# Recognizing a helix and its flanking loops on a Ner protein

An exposed nonpolar patch surrounded by polar groups poses a double problem for a binder. Leucine, methionine and alanine side chains offer surface to bury, but nearby charges and backbone groups need new partners if their water is displaced. Such a site was presented by the Ner winged helix-turn-helix DNA-binding domain-containing protein from Gammaproteobacteria, the target of a 91-residue minibinder. All structures and binding outcomes described here came from computation, and none was measured.

Target sequence: MEIKSDMPSALIVAHLKLNGWSLSKLAQHHGYHRGTLNNALRAPWPKGERLIADALNMEPEEIWPSRYLDAKSKGAA

Starting binder sequence: SADERLKRVARMLIPTLEMFYETSRDRGYPLRAERFRRLYRQLRSALDAGDIESLARYKEDAYRYVAVLLARGVDALTGAGDDEAVERALQ

In silico complex, binder last:
């Protein structure tokens, strides 16, 4: 199975910053504790991933392709 | 399509890598600055040319460089770090 590389966490954070966000600010904007969206960097979490991707004007599978090959097989689209 | 997704990623990466180039240059990390400069210029050239195969390769190069920086403890890609050690790790 060929797996495209996931975007490194530091690039995700940098891209958020360029779009006027931080993980903390984005989390609080959506009613989470300021540290909650960091969990999406460490492990698959579809809701948190979608929030981050939306803030970047991207799809989650463009950021974490490895996570969505498995999720698509389970109908998580 | 996969090609359209790759182009979207590249369009986002280019300004981010350019910012890292400027920050690394300004903070006195010339090896890192040169790496970031080359990466964003390669992506921009491939994107402008519609060269999808090169674009994919250069994106992976950018991700690999960033991953090595993180593994070597270069905080936020712009912090203090041993860029000579990073260059050795890329080999």
């Amino acid at each position: 199975m060929e797996i495209k590389s996931d975007m490194p966490s530091a690039l995700i954070v940098a891209h958020l910053k360029l779009n006027g966000w931080s993980l903390s600010k984005l989390a609080q904007h959506h009613g989470y504790h300021r540290g909650t969206l960091n969990n999406a960097l460490r492990a698959p979490w579809p809701k948190g991933e979608r929030l981050i991707a939306d803030a970047l004007n991207m799809e989650p599978e463009e950021i974490w392709p490895s996570r969505y090959l498995d999720a698509k097989s389970k109908g998580a689209a | 399509s996969a090609d359209e997704r790759l182009k979207r990623v590249a369009r986002m990466l280019i300004p981010t890598l350019e910012m890292f180039y400027e920050t690394s240059r300004d903070r006195g990390y010339p090896l890192r600055a040169e790496r970031f400069r080359r990466l964003y210029r390669q992506l921009r050239s491939a994107l402008d040319a519609g060269d999808i195969e090169s674009l994919a390769r250069y994106k992976e190069d950018a991700y690999r460089y960033v991953a090595v920086l993180l593994a070597r403890g270069v905080d936020a890609l712009t912090g203090a770090g041993d860029d000579e050690a990073v260059e050795r790790a890329l080999q």

The site centered on a target helix bearing Ala10, Leu11, Ala14, His15 and Leu18. On its flanks lay a loop from Lys4 to Pro8 and an edge from Leu56 to Glu62. The binder's first helix covered the central helix and the edge, while its third met the loop and the start of the central helix. Each round edited the running best, initially the starting design.

## The polar edge and the start of the central helix

Round 1 put leucine in place of binder Arg8, and the predicted effect was neutral. This first-helix arginine had formed a salt bridge with target Glu62 and a hydrogen bond to the backbone of target Asn57. Leucine only grazed Asn57, so those polar links appeared dispensable. The edit was not kept.

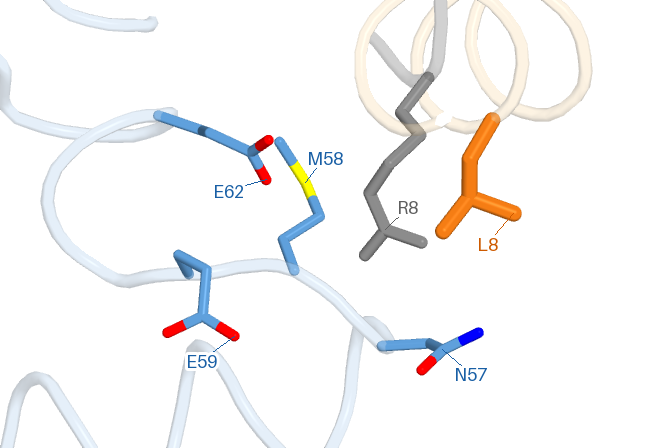
Leucine (orange) in place of binder Arg8 (gray), with target Asn57, Met58, Glu59 and Glu62 in blue. Throughout, dashed lines are the polar contacts of just the one model drawn; the description keeps to bonds found in a majority of the models.

In round 2, glutamate in place of Leu70, on the binder's third helix, was computed to be favorable. Leucine had rested against target Ala10, and glutamate preserved that contact while adding a hydrogen bond to its backbone. The first turn of a helix exposes amide groups and a partial positive charge, which plausibly suited a carboxylate. Glu70 entered the running best.

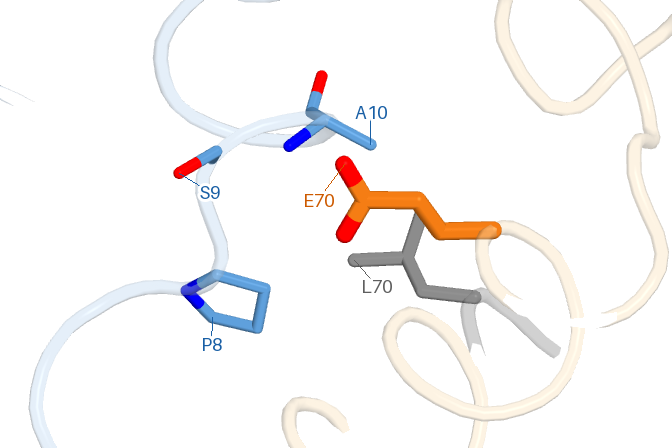
Glutamate in place of binder Leu70, beside target Pro8, Ser9 and Ala10.

Methionine in place of binder Arg8 made little predicted difference in round 3. Like leucine, it gave up the salt bridge to target Glu62 and scarcely reached target Asn57. Arginine stayed.

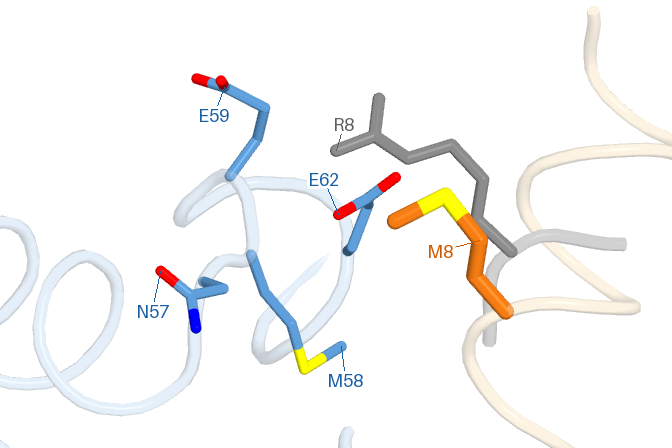
Methionine in place of binder Arg8, near target Asn57 and Glu62.

Round 4, with tyrosine in place of Met12 on the binder's first helix, was computed to be neutral. Methionine had lain against target Met7, His15 and Met58. Tyrosine retained Met58 but turned toward target Leu56 and Asn57, hydrogen bonding to their backbones. The exchange was apparently even and was not adopted.

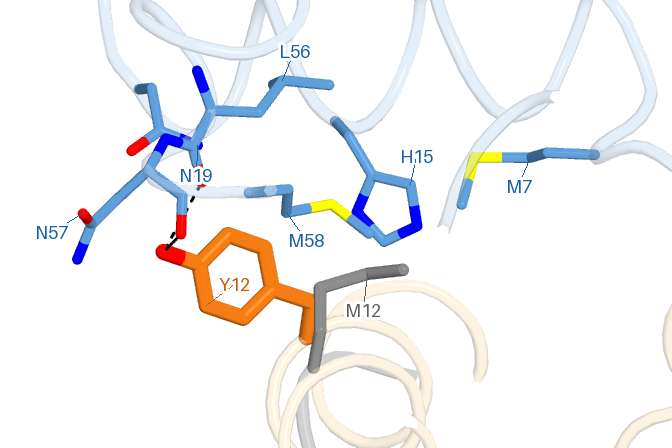
Tyrosine in place of binder Met12, among target Met7, His15, Leu56, Asn57 and Met58.

## The rim of the interface

For lysine in place of binder Glu60, in round 5, the predicted effect was negligible. From the third helix, glutamate had hydrogen bonded to the side chain and backbone of target Ser5, whereas lysine found no lasting partner. Competition from water may have limited the worth of those bonds. Glu60 remained.

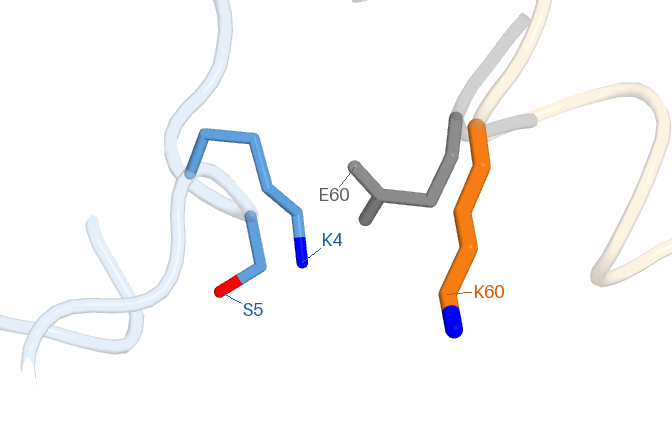
Lysine in place of binder Glu60, near target Lys4 and Ser5.

Round 6 introduced proline in place of binder Ala2 and was computed to be neutral. Neither residue engaged the target steadily, and proline is often tolerated at the start of a helix. The running best was unchanged.

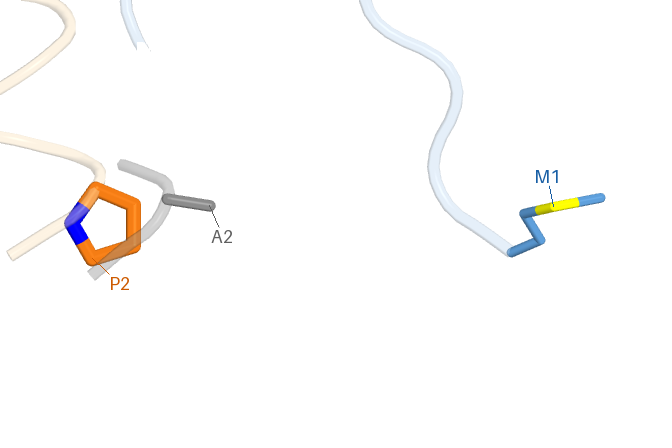
Proline in place of binder Ala2, with target Met1.

In round 7, aspartate in place of binder Glu70 had no appreciable predicted effect and was not kept. The shorter acid still touched target Ala10 but lacked the backbone hydrogen bond. This suggested that negative charge near the helix end mattered more than that particular bond.

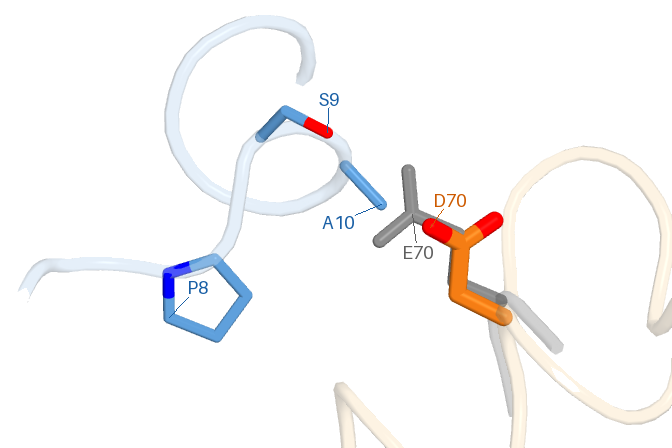
Aspartate in place of binder Glu70, beside target Pro8, Ser9 and Ala10.

Lysine in place of Ala56, on the binder's third helix, was computed to be neutral in round 8. Alanine had just brushed target Glu2, and lysine formed no stable contact despite its complementary charge. Alanine stayed.

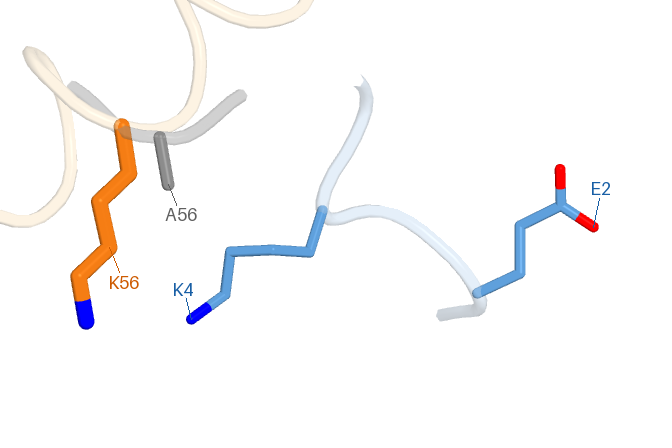
Lysine in place of binder Ala56, near target Glu2 and Lys4.

Round 9 placed glutamate in place of binder Arg5, with a neutral predicted effect. Arginine had leaned on target Glu62 from the first helix. Glutamate gained a salt bridge to target Lys4 but brought like charge close to Glu62, so attraction and repulsion may have canceled. The edit was dropped.

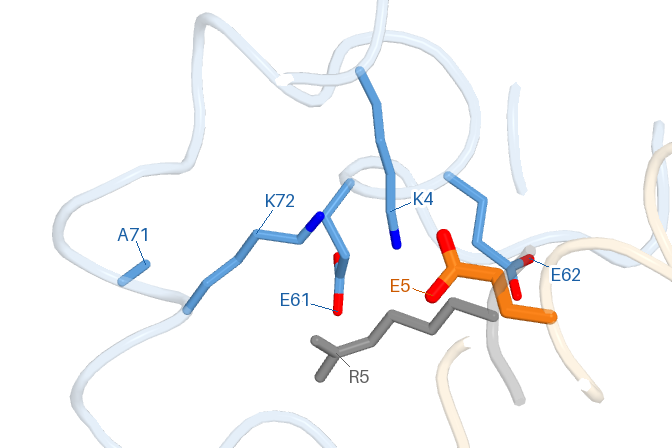
Glutamate in place of binder Arg5, near target Lys4, Glu61 and Glu62.

Round 10 combined phenylalanine in place of binder Met12 with glutamine in place of binder Ala56, and the pair was computed to be neutral. The ring kept contact with target Met58 and traded target Met7 and His15 for Asn57, while glutamine had no consistent partner. Neither edit was carried forward.

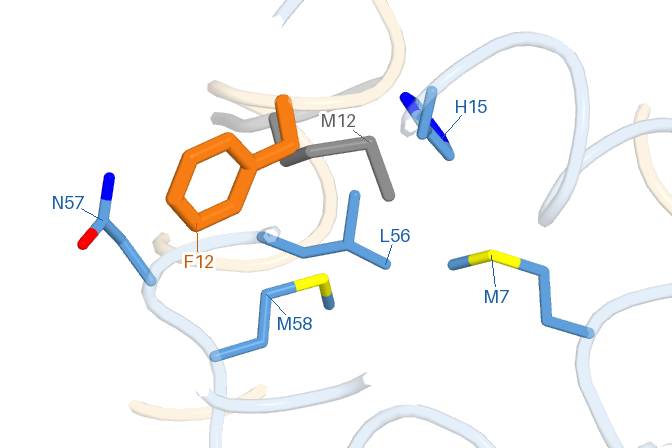
Phenylalanine in place of binder Met12, among target Met7, His15, Asn57 and Met58.

With histidine in place of binder Arg5 in round 11, the predicted effect was negligible. Histidine lay against target Glu62, as arginine had, and added a hydrogen bond to it. This edge seemed tolerant of quite different side chains, and Arg5 remained.

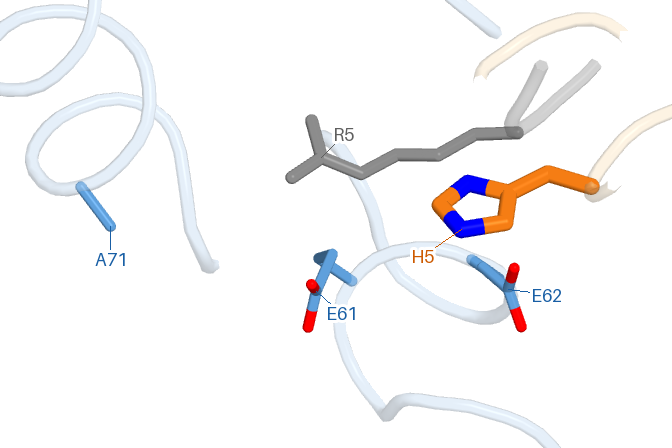
Histidine in place of binder Arg5, near target Glu61 and Glu62.

## The surface around target Pro8 and Leu11

In round 12, isoleucine in place of Val66, on the binder's third helix, was computed to be neutral. Valine had touched target Pro8, and the larger side chain also reached target Leu11. The added contact brought no evident benefit, and valine stayed.

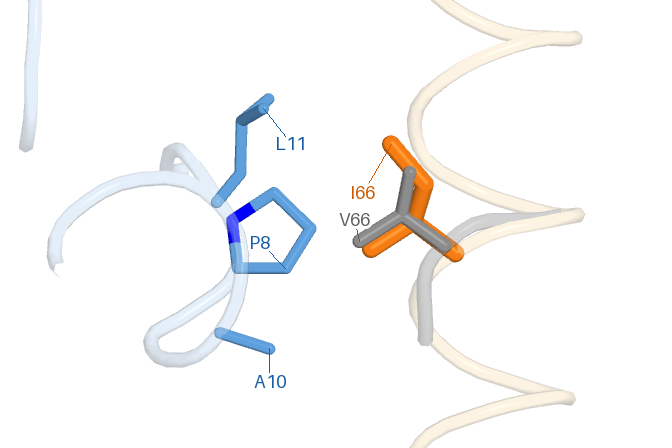
Isoleucine in place of binder Val66, beside target Pro8, Ala10 and Leu11.

Round 13 tested histidine in place of binder Tyr63, and the predicted effect was positive. Tyrosine had spread from the third helix across target Ser5 through Pro8 and onto Leu11. Histidine stayed against Met7 and Pro8 while hydrogen bonding to Ser5 and the Asp6 backbone, and binder Val66 now met target Leu11. A smaller polar ring may have matched the loop more closely. His63 joined Glu70 in the running best.

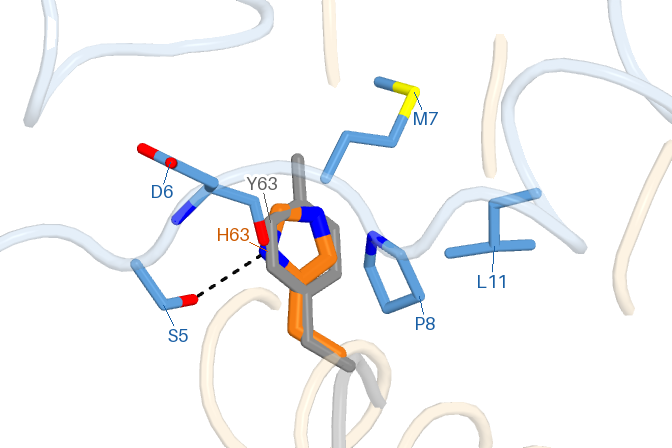
Histidine in place of binder Tyr63, against target Ser5, Asp6, Met7, Pro8 and Leu11.

Isoleucine in place of binder Val66 returned in round 14 and was computed to be unfavorable. Both side chains contacted target Pro8 and Leu11, but with isoleucine, binder Phe20 lost its hold on Leu11. With valine already reaching that residue, extra bulk may have disturbed the neighboring packing. The edit was rejected.

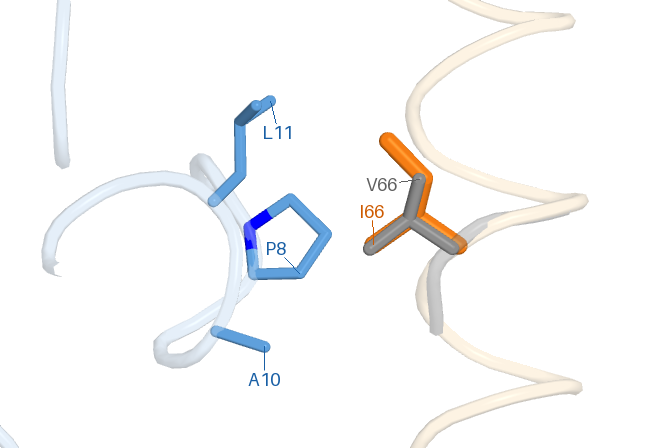
Isoleucine in place of binder Val66, with target Pro8, Ala10 and Leu11.

## From target Leu56 across to His15 and Leu18

Round 15 paired tyrosine in place of binder Arg8 with arginine in place of binder Pro15, and the predicted effect was positive. Tyr8 hydrogen bonded to the backbone of target Leu56 and lay against target Asn57, while binder Arg5 took over the salt bridge to target Glu62. Arg15, like proline, only skimmed target Leu18, although removing a proline may have steadied the first helix. Binder His63 lost its hydrogen bond to target Ser5. Both edits were kept, and neither could be credited alone.

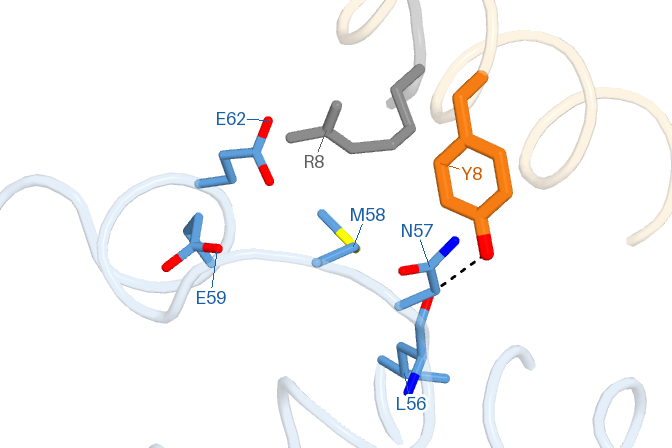
Tyrosine in place of binder Arg8, beside target Leu56, Asn57 and Glu62.

Tryptophan in place of binder Arg15 was computed to be unfavorable in round 16. The indole settled against target Leu18, which arginine had hardly reached, and no other contact was lost. The contacts did not explain the decline. Arg15 stayed.

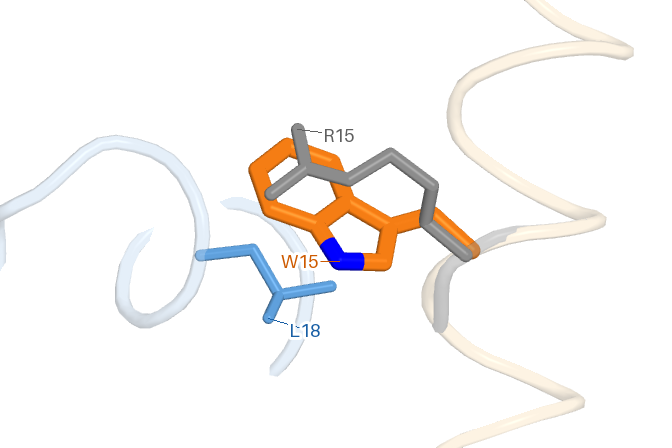
Tryptophan in place of binder Arg15, beside target Leu18.

## Along the central helix and its adjoining loop

In round 17, with leucine in place of binder Glu70, the predicted effect was strongly negative. Glutamate had been hydrogen bonding to the backbones of target Ser9 and Ala10. Losing this helix cap may have contributed, but the variant could not be placed reliably on the target, so its contacts were unknown. Glu70 was retained.

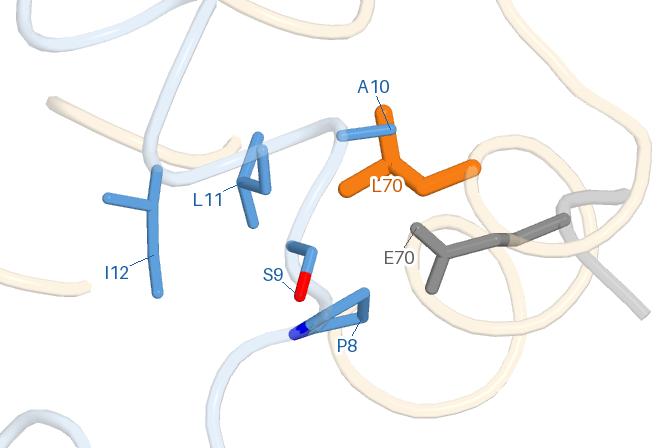
Leucine in place of binder Glu70, laid onto the earlier design's pose near target Pro8, Ser9 and Ala10.

Round 18 put isoleucine in place of Thr16, on the binder's first helix, and was computed to be unfavorable. Threonine had touched target Leu11 and His15 and hydrogen bonded to the latter. Isoleucine, lacking a hydroxyl, lay against target Ala14, His15 and Leu18. Binder Tyr8 also lost its backbone bond, and binder Met12 left target His15 and Met58. Threonine, which stayed, may have helped hold the helix in register.

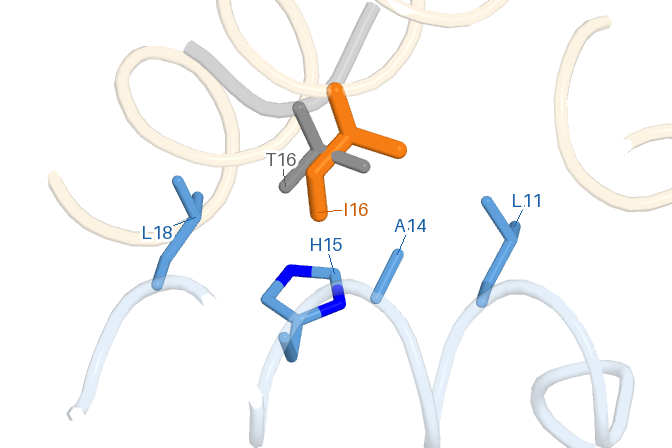
Isoleucine in place of binder Thr16, among target Leu11, Ala14, His15 and Leu18.

Round 19 combined tyrosine in place of binder His63 with leucine in place of binder Glu70, and the predicted effect was neutral. Tyrosine covered target Ser5 and Asp6 as well as histidine's partners, Met7, Pro8 and Leu11. Leucine touched target Ala10 without the capping bonds. Since Leu70 had fared so poorly alongside His63, the broader tyrosine apparently compensated, suggesting that the two positions were coupled. The running best stood.

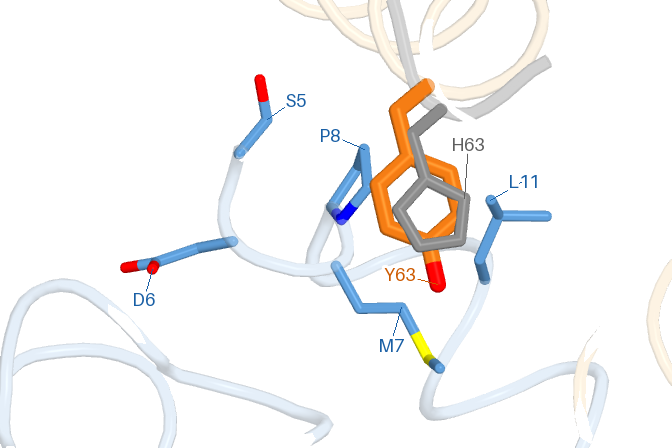
Tyrosine in place of binder His63, against target Ser5, Asp6, Met7, Pro8 and Leu11.

## The interface as a whole

The overall best was the design from round 15, carrying Tyr8, Arg15, His63 and Glu70. It was computed to be far more favorable than the starting design.

Final binder sequence: SADERLKYVARMLIRTLEMFYETSRDRGYPLRAERFRRLYRQLRSALDAGDIESLARYKEDAHRYVAVLEARGVDALTGAGDDEAVERALQ

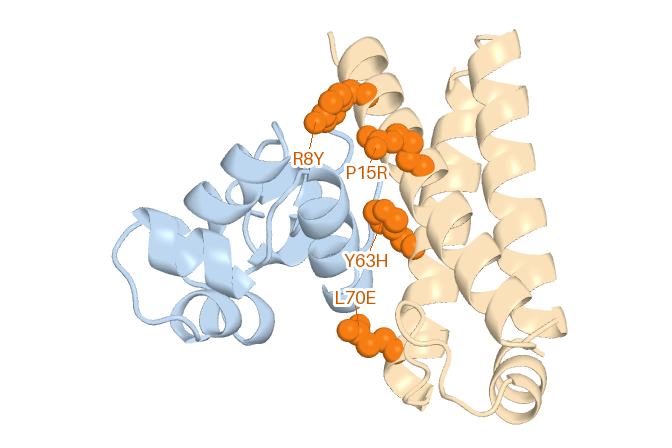
The final complex, with the target pale blue, the binder pale orange and side chains that differ from the start as orange spheres.

The predictions favored a largely nonpolar center bordered by bonds to the target's backbone. Binder Met12, Leu13, Met19 and Phe20 covered target Leu11, Ala14, His15, Leu18 and Met58. Of these binder positions only 12 was varied, and it accepted aromatic rings without gain. Within that center, the preferred residue at binder position 16 was threonine, small and able to hydrogen bond to target His15.

On the binder's third helix, the predictions favored an acid at position 70, facing the start of the target helix, with histidine at 63 and a compact valine at 66 over target Pro8. Tyr63 with Leu70 was a comparable pairing once Tyr8 and Arg15 were present. Those first-helix residues were favored together, with tyrosine reaching the backbone of target Leu56 and arginine replacing a helical proline. The edits at binder positions 2, 5, 56 and 60 made little difference.

In designs carrying His63, the binder edits computed to be worth avoiding were isoleucine at 16 or 66, tryptophan at 15 and, above all, leucine at 70. Added hydrophobic bulk alone did not improve predicted binding at this site.